The starting design is a 118-residue nanobody (VHH) set against a restriction endonuclease type IV Mrr domain-containing protein from Alphaproteobacteria.

Target sequence: MSGFGSGFGPGFGPGFQRGDEAPPALLLQSLVTAGSHVSEGARIVAVTVPWLAIVGEIARDPDFLFHFAEAPRKFEEFIAGAYEEAGYEVVLTPQSGDRGRDVIASKDGFGSVRILDQVKAYSPGRLVGHDELRAMLGVLAGDQNASKAVITTTSAFRPGVLTSPEFTKFMPYRMELKDGPALLTWLAELRKPKAPQ

Starting binder: DVQLVESGGGLVQPGGSLRLSCVASGFTFSEYWMGWVRQAPGKGLEWVSEIDGSTGTDYADSVKGRFAISRDNAKNTLYLQMNRLKPEDTAVYYCARGELHDGEFGYAGQGTQVTVSS

This is the structural model for those sequences.
């Protein structure tokens, strides 16, 4: 239970409690289903029941997001699932040290797009800052086919990066930042019932 | 209850220095990013600096190189060292606690007045 604030309920004095707790059982399970493998990684074809359960947990308690700090690869799976649910063709890159791209989301055809998402599963109070954004701009520049770079985090972005011309000149069309509220809004939209087609 | 109590403001001549302190209570201080915002007379709030729960810091361009933010998690205290003060630094300075899921401040203290004048 966290203290008073926009993301946390009233009446709680102590902040978010952490320690050597094991990850929740939902984070020990596969969150997405992989199909074929391509050169850049595994093609994601579906989300799983645990994925849907996590969406529910985050909606009830946004602090659930911080559990991903202990299982960063699971946050990559989670975000890949969100892109799949949003209708993108999704590749989850291999778990390796030097990629700079965790999820590749694309749509082909007229008005085609290729999004490179770098996922940051940080502990509470750790902010995504200038170095992470500069690194992602380098990744964007190095991919000739990329339309947009995205950084998605369980935590937040430093206020200074949100107002810096170094980065804002790329926003929103070439670079986009997804913090907790942006992610919650996106997940809520994805979960709306769709009319039968 | 979240409480943030600022101190250390005052009147100082241009070129002088001040050190602001903010004692926090009612939450786990080390798990929150913290910062300073200021409000000059007749102006809106301006972000000055922030520090995350570890060692990462950032500053507004207008204060970079002159101000230094720090924290002592054992004492639940946030600091702002202000050097080479200018008249345009005159403002009420507020200690503020950051929200865990976005880059906005959710709580602020009562503020401490800093006046830079000859």
């Amino acid at each position: 239970m966290s203290g008073f604030g926009s993301g946390f309920g009233p009446g709680f004095g102590p902040g978010f409690q952490r320690g050597d707790e094991a990850p929740p059982a939902l984070l020990l399970q596969s969150l997405v289903t992989a199909g074929s493998h391509v050169s850049e990684g595994a093609r994601i074809v579906a989300v799983t029941v645990p994925w849907l359960a996590i969406v529910g947990e985050i909606a009830r308690d946004p602090d659930f997001l911080f559990h991903f700090a202990e299982a960063p690869r699971k946050f990559e799976e989670f975000i890949a699932g969100a892109y799949e649910e949003a209708g993108y063709e999704v590749v989850l890159t291999p778990q390796s040290g030097d990629r700079g791209r965790d999820v590749i989301a694309s749509k082909d055809g007229f008005g085609s797009v290729r999004i490179l998402d770098q996922v940051k599963a940080y502990s509470p109070g750790r902010l995504v800052g200038h170095d992470e954004l500069r690194a992602m701009l380098g990744v964007l520049a190095g991919d000739q086919n990329a339309s947009k770079a995205v950084i998605t985090t369980t935590s937040a972005f430093r206020p200074g990066v949100l107002t810096s011309p170094e980065f804002t000149k790329f926003m929103p069309y070439r670079m986009e930042l997804k913090d907790g509220p942006a992610l919650l809004t996106w997940l809520a939209e994805l979960r709306k019932p769709k009319a039968p087609q | 209850d979240v409480q943030l109590v600022e101190s250390g403001g005052g009147l100082v001549q241009p070129g002088g220095s001040l050190r602001l302190s903010c004692v926090a209570s009612g939450f786990t201080f080390s798990e929150y990013w913290m910062g300073w915002v200021r409000q000059a007379p007749g102006k809106g709030l301006e972000w000055v600096s922030e520090i995350d729960g570890s060692t990462g810091t950032d500053y507004a361009d207008s204060v970079k190189g002159r101000f230094a933010i720090s924290r002592d998690n054992a004492k639940n205290t946030l600091y702002l060292q202000m050097n080479r003060l200018k008249p345009e630094d005159t403002a009420v300075y507020y200690c503020a606690r950051g929200e865990l899921h976005d880059g906005e401040f959710g709580y602020a203290g009562q503020g401490t007045q800093v006046t830079v004048s000859s």

Numbering runs sequentially along each chain, without an antibody scheme. The binder's Glu31, Trp33, Asp52 and Gly53 meet the target's Pro124–Leu127 loop, while its Glu50 and Asp52 form salt bridges with target Arg158. Binder Leu100 and His101 rest against a largely nonpolar patch around target Phe66. All structures and effects on binding described here are computed, and none is measured.

## Round 1: Positions 31 and 101

What does E31S+H101W do to the starting design?

Result: Predicted binding is far weaker, and the start remains the current lead. Binder His101 originally nestles among target Pro62, Leu65, Phe66 and Pro181 and hydrogen-bonds to Asp63. Tryptophan may be too bulky there, but the variant has no reliable pose, and a role for E31S cannot be excluded.

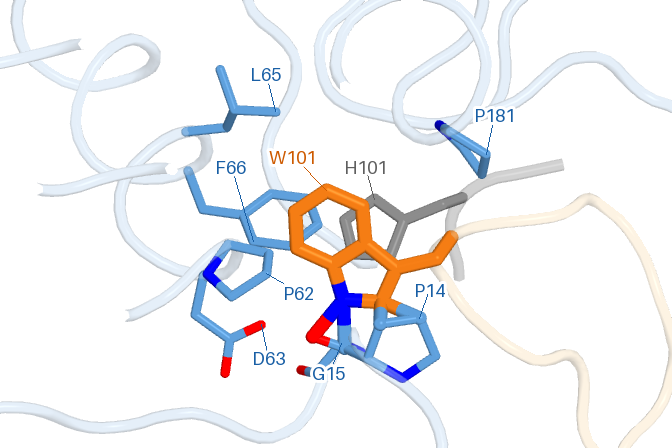
H101W near target Pro62, Asp63, Phe66 and Pro181, with the old side chain gray, the new one orange and target residues blue. These views use one predicted model apiece and draw its polar contacts as dashes; the description keeps to bonds found in a majority of the models.

## Round 2: Positions 33 and 100

How does W33L+L100Y fare?

Result: The calculation strongly disfavors it. In the current lead, Trp33 lies against target Leu127 and Pro159, and Leu100 against target Phe66 and Pro124. Shrinking one side chain and enlarging the other may spoil these nonpolar fits, though the variant cannot be placed with confidence.

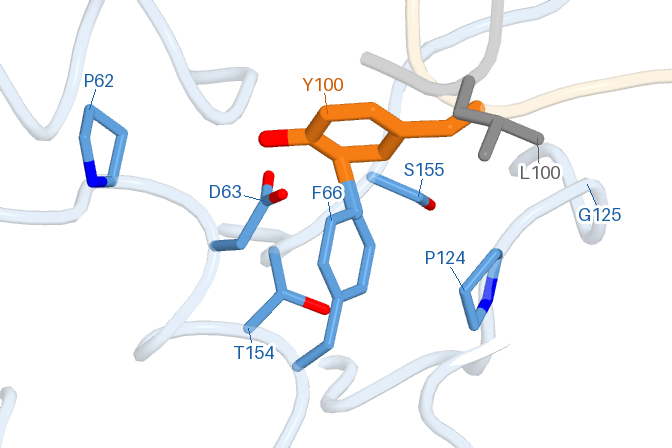
L100Y beside target Phe66 and Pro124.

## Round 3: Positions 31 and 50

What follows from shortening two side chains with E31N+E50D?

Result: Predicted binding is far stronger, and this becomes the current lead. Binder Asn31 keeps the backbone hydrogen bond to target Gly125, while Asp50 keeps the salt bridge to target Arg158 and the contact with Pro159. These unchanged contacts do not explain the gain, and neither change can be credited alone.

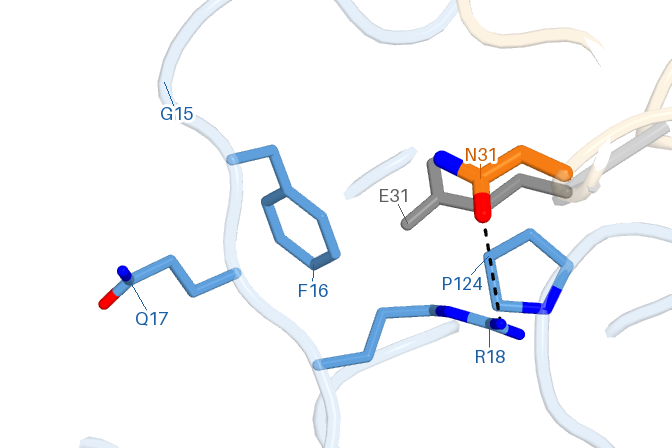
E31N with target Phe16, Arg18 and Pro124.

## Round 4: Positions 50 and 106

Does D50E+G106D help or hurt?

Result: It is predicted to destabilize the complex greatly. No dependable pose emerges. The pair lengthens the acid facing target Arg158 and puts a charge where binder Gly106 grazed target Phe4, and either could be responsible.

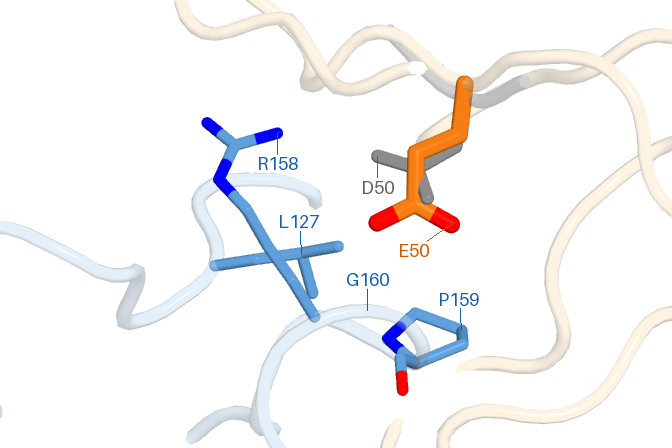
D50E beside target Arg158 and Pro159.

## Round 5: Position 53

What happens when G53S adds a hydroxyl group?

Result: Predicted binding is improved, and Ser53 joins the current lead. Glycine offered only a backbone hydrogen bond to target Gly125. Serine keeps it and adds side-chain hydrogen bonds to the backbone of target Pro124, Gly125 and Arg126, while binder Ser54 settles against Arg126. These gains apparently outweigh the loss of binder His101's bond to target Thr154.

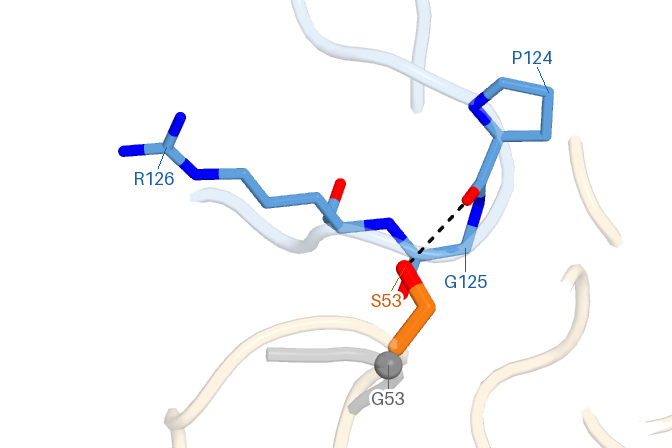
G53S with target Pro124, Gly125 and Arg126.

## Round 6: Position 53

How does S53P compare?

Result: Predicted binding is reduced, so serine stays. Proline still touches target Gly125 but has neither a hydroxyl nor a backbone NH. This position's hydrogen bonds to the loop disappear, which probably accounts for the decline.

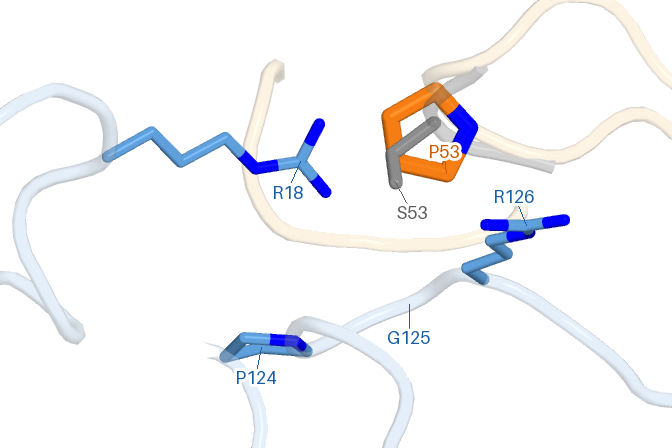
S53P with target Arg18, Pro124, Gly125 and Arg126.

## Round 7: Positions 50 and 58

What is the effect of D50E+D58Y?

Result: The pair is predicted to be highly deleterious. In the current lead, Asp50 pairs with target Arg158, while Asp58 leans on that arginine and hydrogen-bonds to target His130. Larger side chains may disrupt this polar cluster, but there is no trustworthy pose to confirm it.

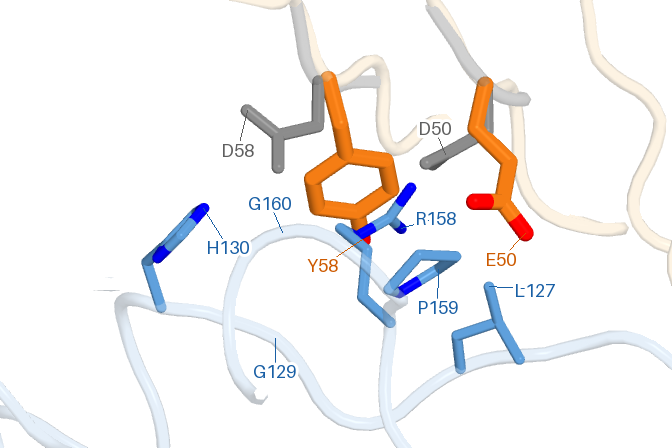
D50E+D58Y near target His130, Arg158 and Pro159.

## Round 8: Positions 31 and 53

Where does N31L+S53Y rank?

Result: Predicted binding is much weaker than the current lead's. The binder shifts, and its residue 31 leaves target Pro124 and Gly125 for Gly13 and Pro14. Binder Tyr53 keeps the backbone bond to target Gly125 but loses serine's side-chain bonds, suggesting that the ring holds its hydroxyl too far out.

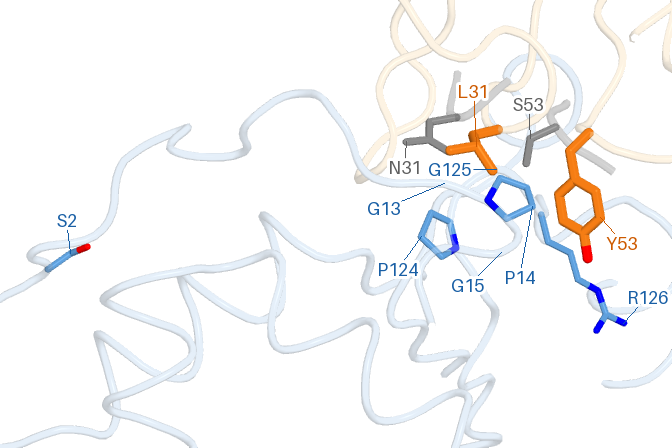
N31L+S53Y among target Gly13, Pro14, Gly125 and Arg126.

## Round 9: Positions 53 and 103

What about S53Y+G103A?

Result: The calculation disfavors it. Binder Tyr53 lies against target Arg18, Gly125 and Arg126, and binder Ala103 against target Pro159. Serine's side-chain bonds are gone, however, as is binder Asp52's bond to target Leu127. The added packing seems a poor exchange for them.

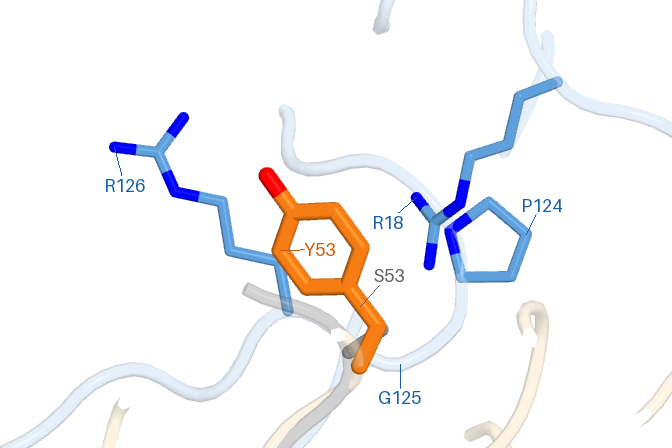
S53Y with target Arg18, Gly125 and Arg126.

## Round 10: Positions 31 and 33

How does the complex respond to N31W+W33T?

Result: The pair is predicted to destabilize it severely. The variant finds no convincing placement. Threonine probably cannot cover target Gly125, Leu127 and Pro159 as binder Trp33 does, although the new bulk at position 31 may also matter.

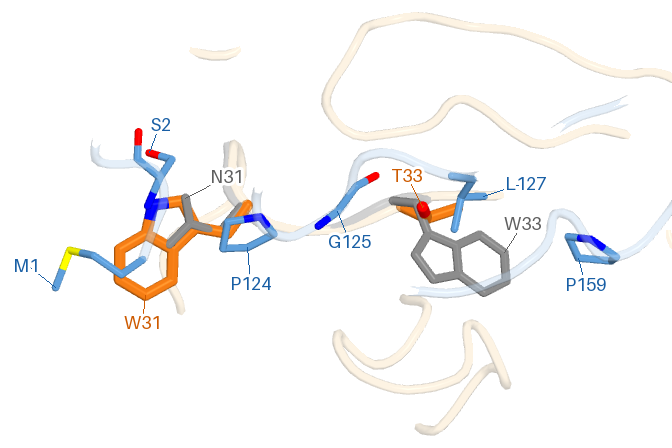
N31W+W33T near target Pro124, Gly125, Leu127 and Pro159.

## Round 11: Positions 31 and 102

What does N31L+D102T do?

Result: It is predicted to be beneficial, and both changes enter the current lead. Binder Leu31 retains asparagine's contacts with target Pro124 and Gly125. Where Asp102 only brushed target Ala156 and Asp179, Thr102 rests on target Pro181, and binder His101 regains its bond to target Thr154. Removing a negative charge near Asp179 may help, though neither change is tested alone.

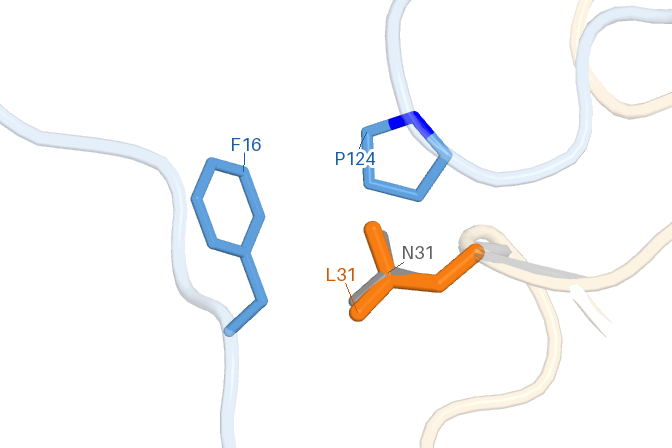
N31L beside target Phe16 and Pro124.

## Round 12: Positions 54 and 103

How does S54D+G103N fare?

Result: Predicted binding is sharply reduced. Binder Asp54 adds a salt bridge to target Arg126, and Asn103 meets target Leu162, which glycine only grazed. Yet binder Trp47 and Asp50 both lose contact with target Pro159. Asparagine may wedge the surfaces apart, at a cost the salt bridge cannot repay.

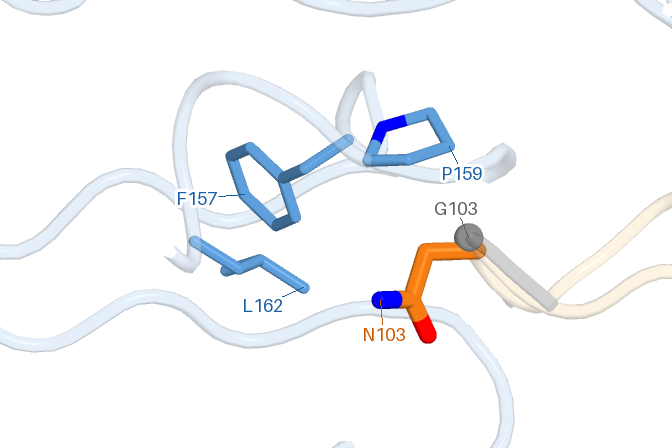
G103N with target Phe157, Pro159 and Leu162.

## Round 13: Position 107

What comes of Y107L?

Result: Predicted binding is essentially unchanged, and the current lead keeps Tyr107. Tyrosine skims target Phe4 and leucine skims target Met1, consistent with a peripheral position.

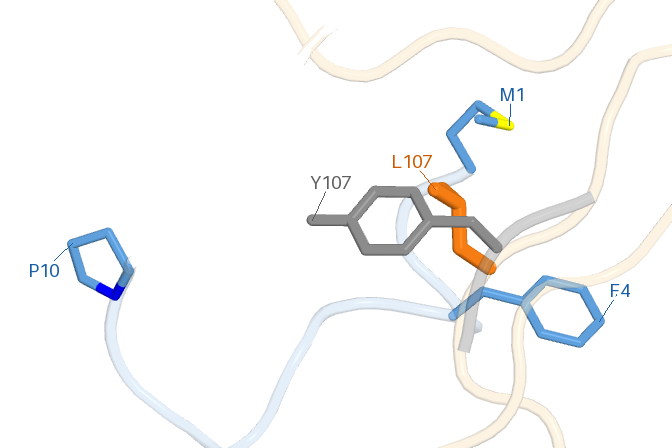
Y107L near target Met1, Phe4 and Pro10.

## Round 14: Positions 100 and 102

Does L100I+T102Y help or hurt?

Result: It is strongly disfavored by the calculation. Binder Ile100 holds on to target Phe66 but loses Pro124, while Tyr102 still touches target Pro181. Binder His101 loses its bond to target Thr154, so reshaping its neighbors may unsettle the histidine.

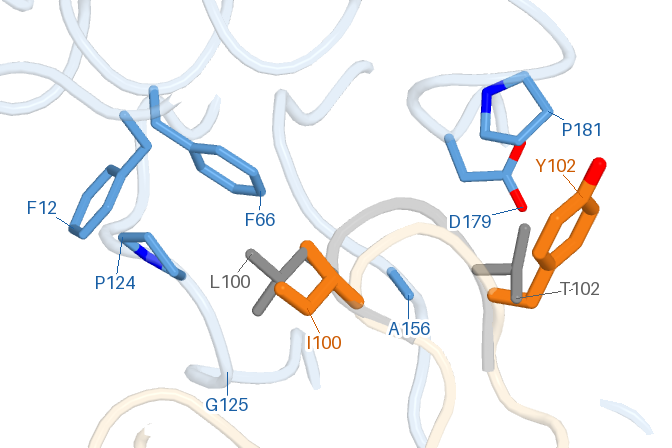
L100I+T102Y with target Phe66, Pro124 and Pro181.

## Round 15: Positions 99 and 102

What is the effect of E99T+T102L?

Result: Predicted binding is far weaker. Binder residue 99 gives up its faint contact with target Gly5 and Ser6, while Leu102 still meets target Pro181. The pose moves, breaking the bonds from binder Ser53 to target Pro124 and from binder His101 to target Thr154. The damage may therefore be indirect.

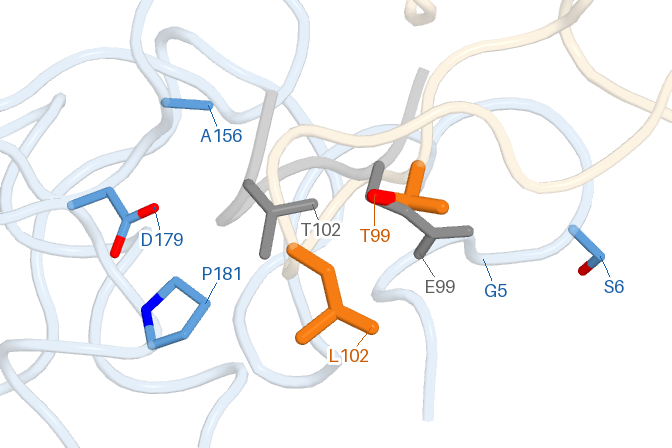
E99T+T102L near target Gly5, Ser6 and Pro181.

## Round 16: Positions 53 and 56

How does S53T+G56A compare?

Result: The pair is predicted to be about neutral and is not carried forward. Binder Thr53 reproduces serine's hydrogen bonds, and Ala56 preserves a backbone bond to target Arg158, though binder Leu31 loses its bond to target Gly125. Either small hydroxyl side chain appears to suit position 53.

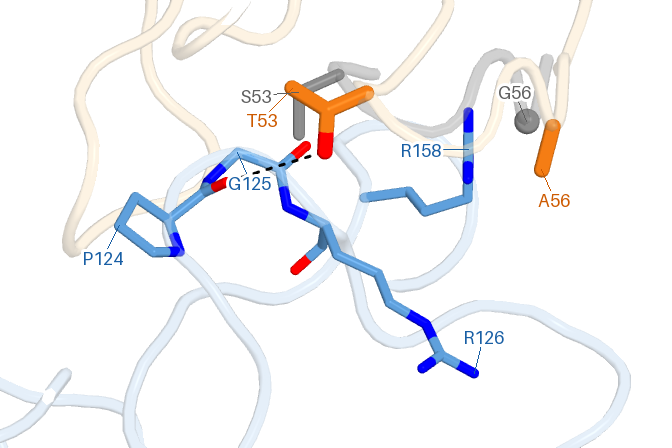
S53T+G56A with target Pro124, Gly125, Arg126 and Arg158.

## What the predictions favor

The best design overall comes from round 11. It differs from the start by E31L+E50D+G53S+D102T, with far stronger predicted binding and a confidently modelled interface.

Final binder: DVQLVESGGGLVQPGGSLRLSCVASGFTFSLYWMGWVRQAPGKGLEWVSDIDSSTGTDYADSVKGRFAISRDNAKNTLYLQMNRLKPEDTAVYYCARGELHTGEFGYAGQGTQVTVSS

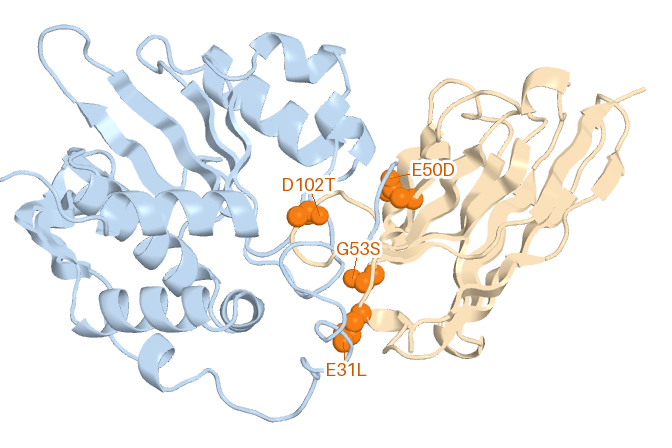
The whole final complex, with the target pale blue, the binder pale orange and side chains that differ from the start as orange spheres.

Along the target's Pro124–Leu127 loop, the predictions favor a small hydroxyl side chain at binder position 53 that can hydrogen-bond to the backbone. This is the preference best supported by single changes. Position 31 bonds through its own backbone and accommodates asparagine or leucine.

Around target Arg158 and His130, they favor short acids at binder positions 50, 52 and 58, with Trp33 and Trp47 covering target Pro159. Against target Phe66 and Pro181, the favored binder arrangement is Leu100, His101 and Thr102, combining nonpolar contact with the histidine's hydrogen bonds.

The predictions argue against proline at binder position 53. On the less certain evidence of paired changes, they also discourage tyrosine there, glutamate at 50, smaller residues at 33, large aromatics at 58 or 100–102, and side chains added at Gly103. An extra contact, even a salt bridge, need not improve predicted binding when established contacts are lost alongside it.